How does a binder grip a site made of strands and loops, where polar side chains and backbone groups lie among aromatic and aliphatic ones? Nonpolar surface gains from being covered, but each polar group taken out of water needs a new partner. That is the problem posed by coenzyme PQQ synthesis protein D from Streptomyces.

Target sequence: MKLRNRKHLVVTDTDYGAVLLDTKSGQYWQLNPPGAVIVRTLLDGEGPDEAIRRVTDRFDVETERATTDVHALIEAMRSAGVVEK

Starting nanobody (VHH): DVQLVESGGGLVQPGGSLRLSCAASGFTISGYIMSWFRQAPGKEREFIGAIDWNGRFTWYADSEKGRFTISRDNSKNTLYLQMNSLRPEDTAVYYCAAGRNRNDNREVKPDYWGQGTLVTVSS

The two are predicted to dock like this:
């Protein structure tokens, strides 16, 4: 999976999770702590399976829920033009 | 009821400074990420930067190159943009916007926009 214009994407940690910002478009997402892990995993160049694994390793969530959350976030990012096909 | 009103725009010489204000009425900005955008004639609207609801975190577009500073005063329900070292290419209508903080992994789309204040940078 490939993020569009990755060099314009910034993740800033906050005490409530993180903010993902596209510094070119001004689009941003307010991420909860699992969301921050998902986005950082994708920015590391990993795919959805690794994001699911990291969420389930770090948070007390079921794999089915983590799978749903990872795919929903990726689809939201794809719809916003942040993720390539 | 709900309104964002920008002020402080005007004519300024290159190298000058301006401080823009964005006053909110009909809601409190304390629950919102506030942001600034600008639009020059014939160009697409351009993101300048954003600031979180209590001012702890700020984000800036690379294009401003550190010349602009965003701040907020929640007790006055007002957002600010300090612009320094202004150049002719900074000429634009400047808009503030408010997006509700939900921490739900969703894109934050501004709920409210101001009508804009014109900044002209000309020698």
């Amino acid at each position: 999976m490939k993020l569009r214009n990755r060099k314009h994407l910034v993740v800033t940690d906050t005490d409530y999770g993180a903010v993902l910002l596209d510094t070119k478009s001004g689009q941003y997402w307010q991420l909860n702590p699992p969301g921050a892990v998902i986005v950082r995993t994708l920015l590391d160049g990993e795919g959805p399976d690794e994001a699911i694994r990291r969420v389930t390793d770090r948070f007390d969530v079921e794999t089915e829920r983590a799978t749903t959350d990872v795919h929903a976030l990726i689809e939201a990012m794809r719809s916003a033009g942040v993720v390539e096909k | 009821d709900v309104q964002l009103v920008e002020s402080g725009g005007g004519l300024v010489q290159p190298g000058g400074s301006l401080r823009l204000s964005c006053a909110a009425s009909g809601f409190t900005i304390s629950g919102y990420i506030m942001s600034w955008f600008r639009q020059a004639p014939g160009k697409e609207r351009e993101f300048i930067g954003a600031i979180d609801w209590n001012g702890r975190f700020t984000w800036y577009a690379d294009s401003e190159k550190g010349r602009f500073t965003i701040s907020r005063d929640n007790s006055k329900n007002t957002l600010y943009l300090q612009m320094n070292s202004l150049r002719p290419e900074d000429t634009a209508v400047y808009y503030c916007a408010a997006g509700r903080n939900r921490n739900d992994n969703r894109e934050v789309k501004p709920d409210y926009w101001g009508q804009g204040t014109l900044v002209t940078v000309s020698s």

Numbering runs sequentially along each chain, with no antibody scheme. Each candidate carries mutations in the binder and is compared with its parent, the incumbent, which is the best design so far. All structures and outcomes here are computed predictions about the interface, not measurements.

## Candidate 1

In CDR3, N105 hydrogen-bonds to target Q30 and N32 and touches L31, while E107 bonds to target Q27 and rests on W29. Should N105Y/E107P be considered a downgrade?

Result: Yes, a predicted downgrade. No reliable pose emerges, so the cause is uncertain, though both mutations remove side chains that made hydrogen bonds.

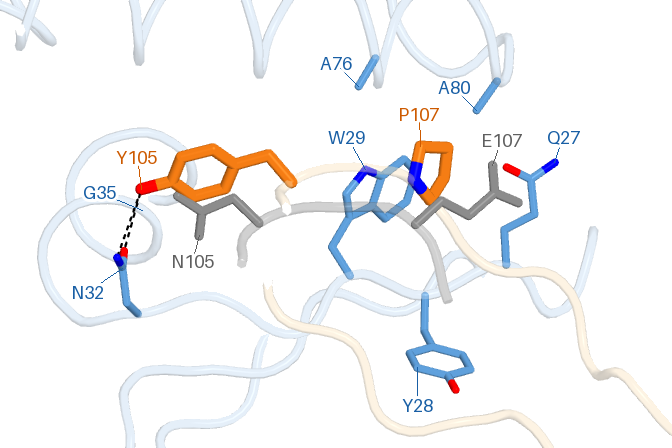
N105Y/E107P near target Q27, W29 and N32, with old side chains gray, new ones orange and target residues blue. Here and below, any dashes link polar atoms that lie close in one sampled model; some don't hold up in repeat predictions, and the text doesn't count them.

## Candidate 2

W59 in CDR2 hydrogen-bonds to target T12 and covers V19 and L21; V108 in CDR3 pairs its backbone with target Y28 and touches Q30. Would W59R/V108A strengthen binding?

Result: No, predicted binding stays about the same, and the incumbent remains. R59 keeps target T12 and L21 and reaches V10, while A108 keeps the backbone bond. Arginine's long chain and polar tip may stand in for tryptophan.

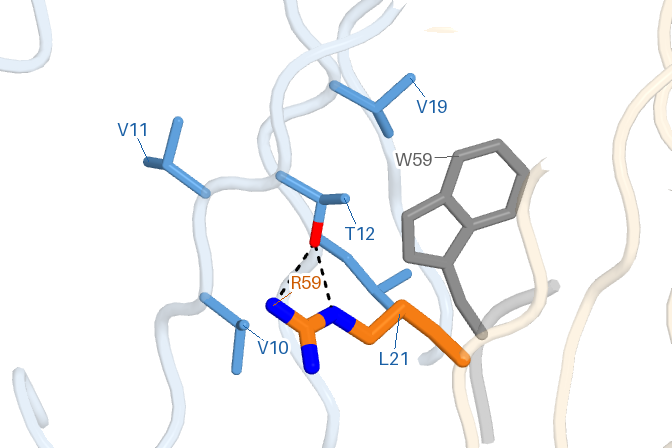
W59R beside target V10, T12, V19 and L21.

## Candidate 3

I33 in CDR1 lies against target Y28 and Q30, and N105 bonds to target Q30 and N32. Does I33T/N105R affect binding?

Result: It seems to: modelled binding weakens greatly. Without a trustworthy pose, neither mutation can be singled out.

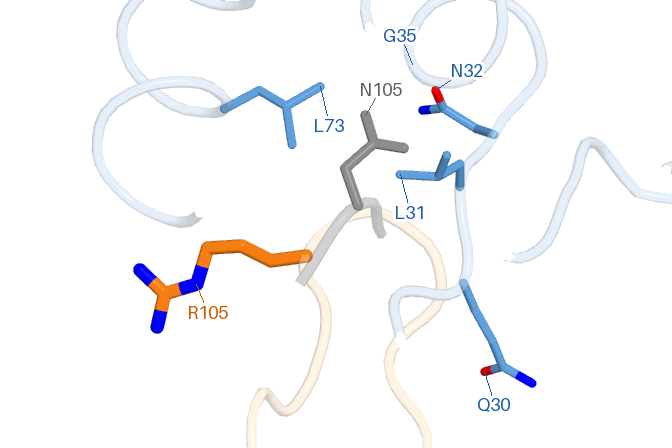
N105R near target Q30, L31 and N32.

## Candidate 4

F57 in CDR2 covers target T12 and T14, and N101 in CDR3 hydrogen-bonds to target Q30. What does F57T/N101D do to target engagement?

Result: Little change is predicted, and the incumbent stays. T57 touches only target T12, and D101 meets target Q30 without the hydrogen bond, suggesting that neither the ring nor that bond is essential here.

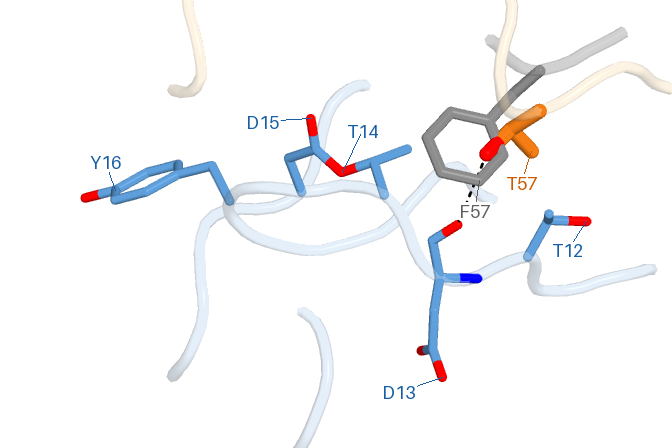
F57T alongside target residues T12 through Y16.

## Candidate 5

R56 in CDR2 forms a salt bridge with target D15, and the backbone of R102 in CDR3 bonds to target Q30. Is R56S/R102I a step down from the incumbent?

Result: Yes, a large predicted step down, with no dependable pose. Serine cannot form the salt bridge, a plausible but unisolated cause.

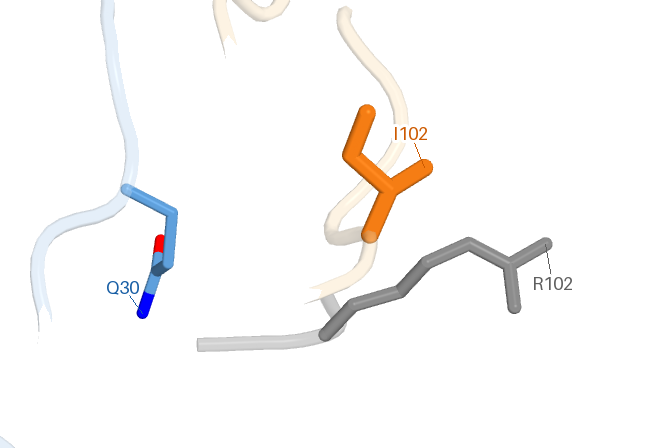
R102I next to target Q30.

## Candidate 6

N103 in CDR3 touches target Y16 and bonds through its backbone to Q30; N105 bonds to target Q30 and N32. If the binder carried N103F/N105Y, would it bind more strongly?

Result: No, it is expected to bind far more weakly. The binder cannot be placed with confidence; two large rings may suit this polar stretch poorly.

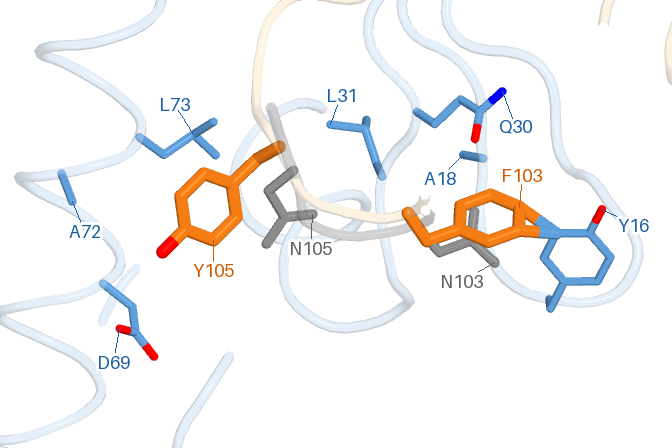
N103F/N105Y among target Y16, Q30, L31 and L73.

## Candidate 7

N103 contacts target Y16 and Q30, while E107 contacts target Q27 and W29. Does N103Y/E107F make a difference to binding?

Result: Apparently so: predicted binding weakens. The pose is uncertain, although phenylalanine has no side-chain group that could keep the hydrogen bond to target Q27.

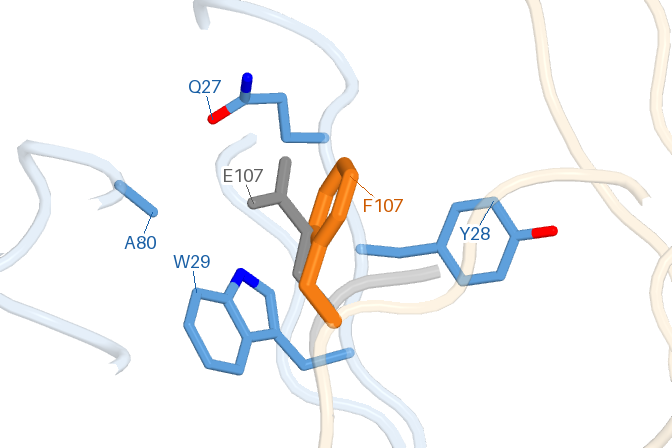
E107F near target Q27, Y28, W29 and A80.

## Candidate 8

In CDR3, G99 only grazes target Y28, and R106 brushes target Y28, W29 and Q30. What follows from G99R/R106S for engagement?

Result: Much stronger predicted engagement, making this the incumbent. R99 lies against target Y28 and hydrogen-bonds to the backbone of G26. S106 pairs backbone to backbone with target Q30, although binder N101 loses its hydrogen bond there. Arginine probably fills space that glycine left empty, and serine may let the loop settle along the strand, but their shares cannot be separated.

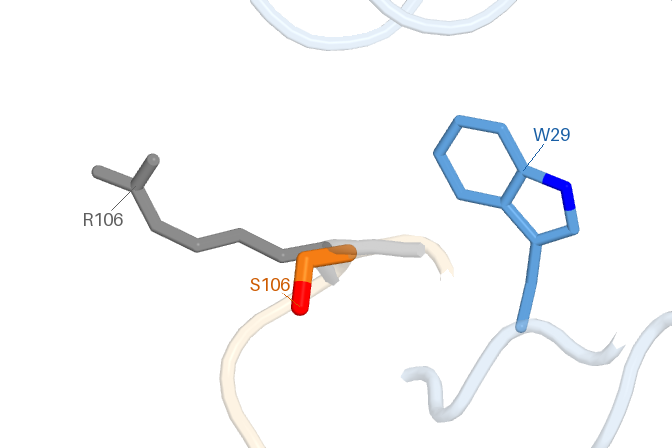
R106S beside target W29.

## Candidate 9

R56 pairs with the charge of target D15, whereas D104 in CDR3 scarcely reaches target Q30. Does R56S/D104L count as a downgrade?

Result: Yes, a severe one in the prediction, and no pose is reliable. A second setback involving R56S adds to the suspicion that the salt bridge matters.

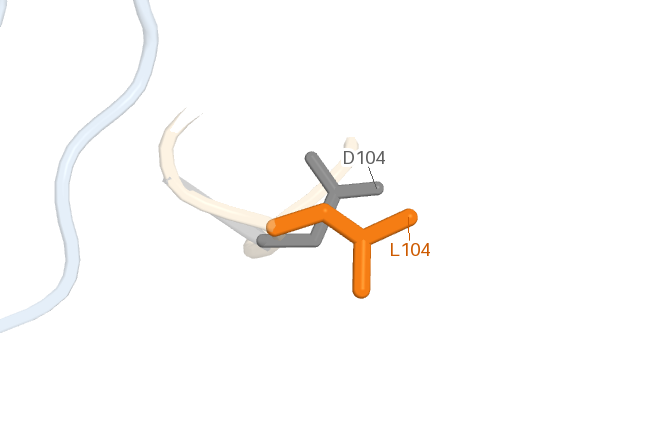
D104L, with no target residue close enough to be drawn.

## Candidate 10

D52 in CDR2 skims target Y16, and S106 shares a backbone bond with target Q30. Would D52S/S106G tighten binding?

Result: No, computed binding is far weaker. S52 has no lasting target contact and G106 keeps the backbone bond, while binder I33 and W53 slip off target Y28 and Y16, respectively. Altered loop shape or flexibility may be responsible.

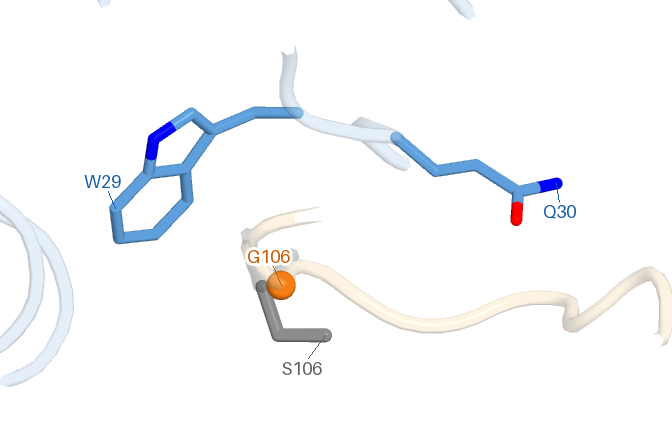
S106G beside target W29 and Q30.

## Candidate 11

R102 now hardly meets target Q30, while N103 touches target N32 and bonds to its backbone. Does R102T/N103H alter binding?

Result: It seems to: predicted binding improves, and this becomes the incumbent. T102 makes no consistent contact and H103 only grazes target Q30, so the contacts do not explain the gain.

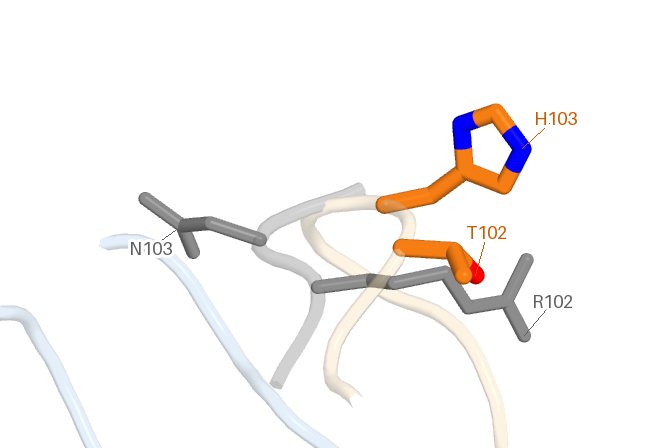
R102T/N103H, with the old binder laid onto the new pose and no target residue near enough to draw.

## Candidate 12

W59 bonds to target T12 and spans V19, L21 and Y28; E107 engages target Q27 and W29. What would you predict for W59G/E107D?

Result: Much weaker engagement is expected. D107 keeps the bond to target Q27 and the contact with W29, but G59 merely brushes target L21. Losing the broad indole surface is the likelier cause.

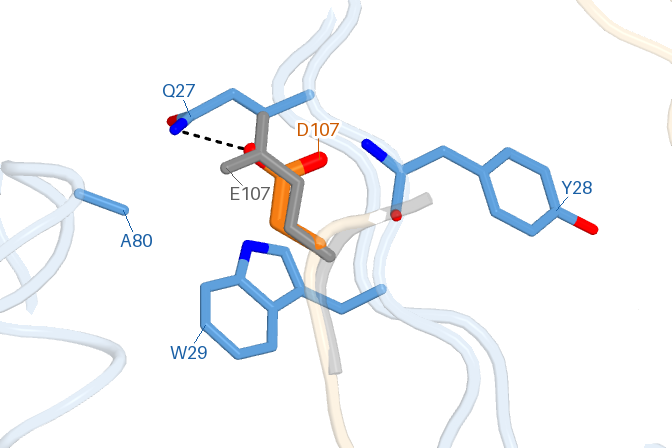
E107D near target Q27, Y28 and W29.

## Candidate 13

N101 rests against target Q30, and T102 has no stable target contact. Should N101I/T102R be called a downgrade?

Result: No, a predicted upgrade, carried forward as the incumbent. I101 still lies on target Q30, and the restored R102 finds no steady partner. Isoleucine may cover the glutamine's methylene groups better, though the contacts leave the reason open.

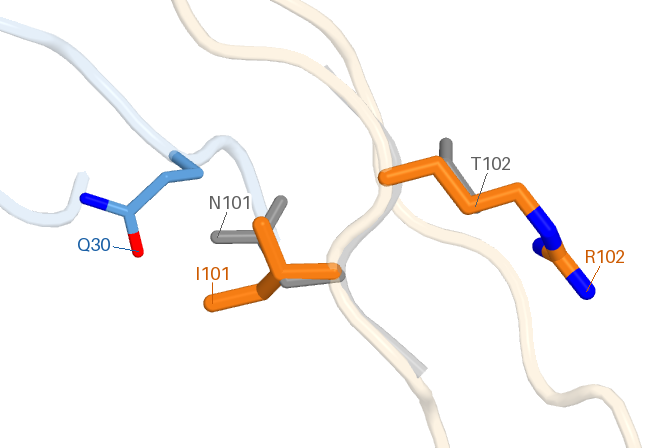
N101I/T102R beside target Q30.

## Candidate 14

I33 sits against target Y28, and F57 covers target T12 and T14. With I33N/F57L, would binding get stronger?

Result: No, modelled binding weakens sharply. L57 keeps both contacts and N33 gains hydrogen bonds to target Y16 and Y28, but binder W59 leaves target Y28 and binder I101 leaves target Q30. The new bonds may not repay the cost of taking an amide out of water.

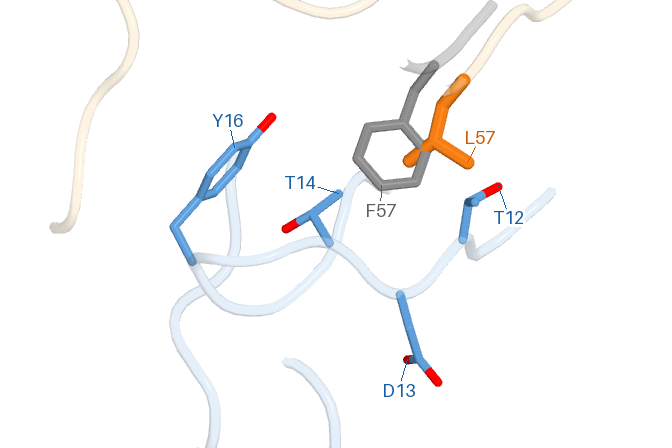
F57L near target T12, T14 and Y16.

## Candidate 15

I33 contacts target Y28, and D104 now leans on target N32. Does I33V/D104A affect binding?

Result: It appears to: predicted binding falls steeply. Both shorter side chains hardly reach those partners, and binder W59 loses its hydrogen bond to target T12. Trimming these positions probably loosens the fit.

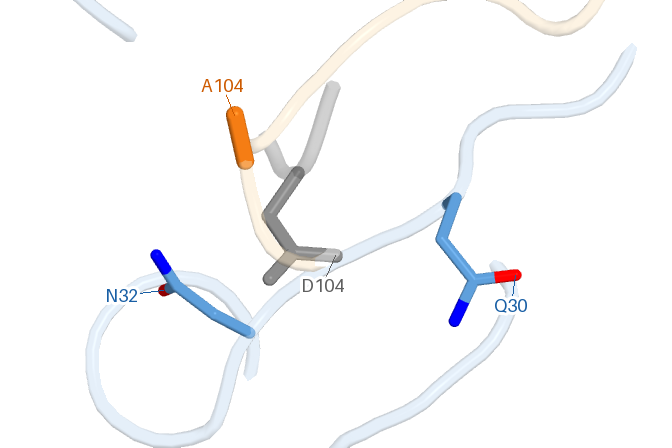
D104A beside target Q30 and N32.

## Candidate 16

S106 and V108 pair their backbones with target Q30 and Y28, respectively. What is the consequence of S106N/V108W?

Result: Far weaker predicted engagement. Both backbone bonds survive, but binder F47 loses target T23 and S25, and binder W59 loses target Y28. The added bulk may shift the binder, despite some new contacts with target Y16.

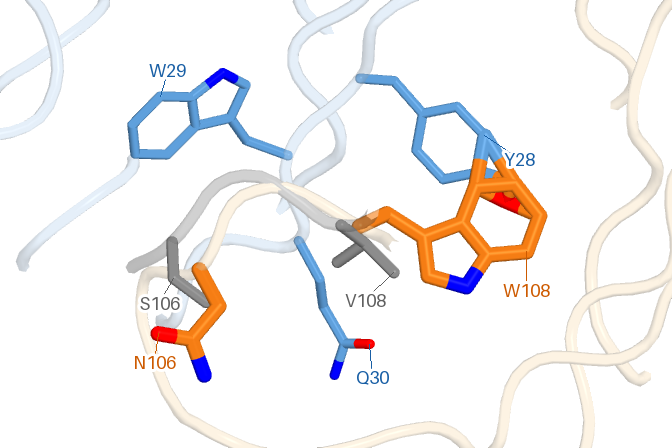
S106N/V108W along target Y28, W29 and Q30.

## Candidate 17

W59 covers target T12, V19, L21 and Y28, and E107 hydrogen-bonds to target Q27. Is W59A/E107H a downgrade?

Result: Yes, a large predicted one. A59 scarcely reaches target L21, and H107 rests on target Q27 and W29 without the hydrogen bond. Binder N105 also loses its backbone bond to target Q30. Lost packing and lost bonds probably both contribute.

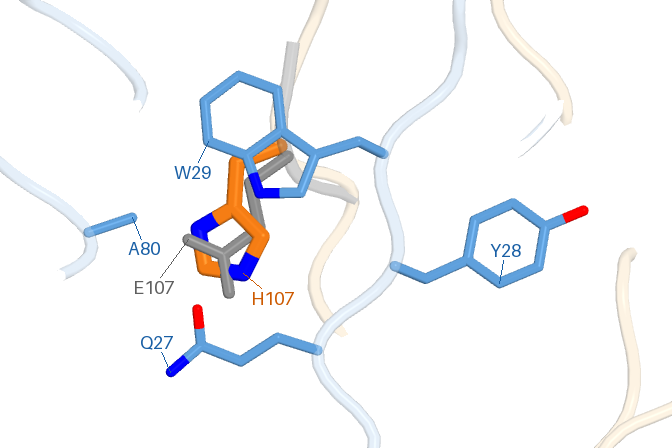
E107H near target Q27, Y28 and W29.

## Candidate 18

I33 touches target Y28, while N105 bonds to the backbone of target Q30 and to both backbone and side chain of target N32. Would I33L/N105L strengthen binding?

Result: No, predicted binding is much weaker, and the pose is unresolved. Leucine cannot reproduce asparagine's side-chain bonds, though the change at position 33 may matter too.

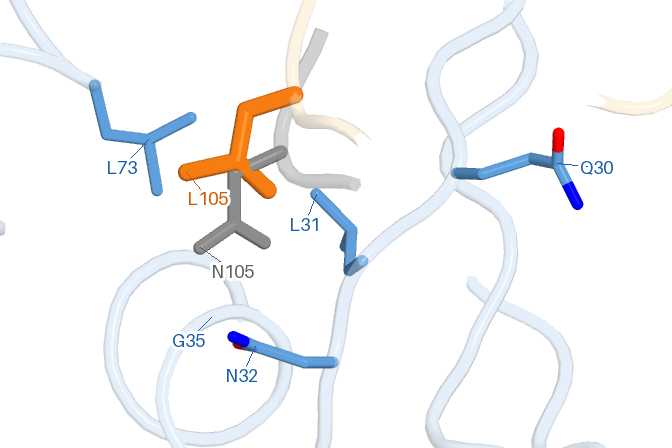
N105L near target Q30, L31 and N32.

## What this target asks of a binder

The best design is candidate 13, predicted to be far better than the start, from which it differs by G99R/N101I/N103H/R106S.

Final sequence: DVQLVESGGGLVQPGGSLRLSCAASGFTISGYIMSWFRQAPGKEREFIGAIDWNGRFTWYADSEKGRFTISRDNSKNTLYLQMNSLRPEDTAVYYCAARRIRHDNSEVKPDYWGQGTLVTVSS

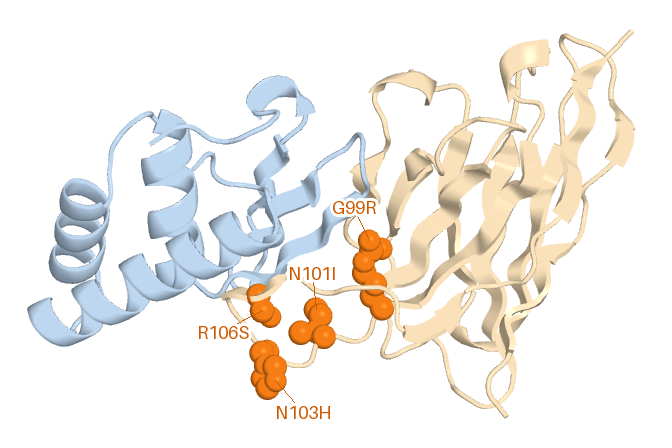
The final complex, with the target pale blue, the binder pale orange and side chains that differ from the start as orange spheres.

The predictions favor a CDR3 that lies along the target strand, with binder positions 105, 106 and 108 making backbone bonds to target Q30 and Y28. Serine at 106 and a modest side chain at 108 suit that arrangement. Around it, they favor polar side chains with definite partners: R99 for the backbone of target G26, N105 for target N32, and E107 for target Q27. I101 covers target Q30, while the role of H103 is unexplained.

Outside CDR3, they favor isoleucine at 33 against target Y28, a positive charge at 56 opposite target D15, and a large side chain at 59 that can both cover target L21 and bond to T12. Framework F37 and F47 add packing around target G26, though neither is varied.

Because mutations come in pairs, these preferences are inferences. With that caution, the predictions argue against replacing I33, R56, N105 or E107, cutting W59 down to glycine or alanine, and enlarging positions 106 and 108 together.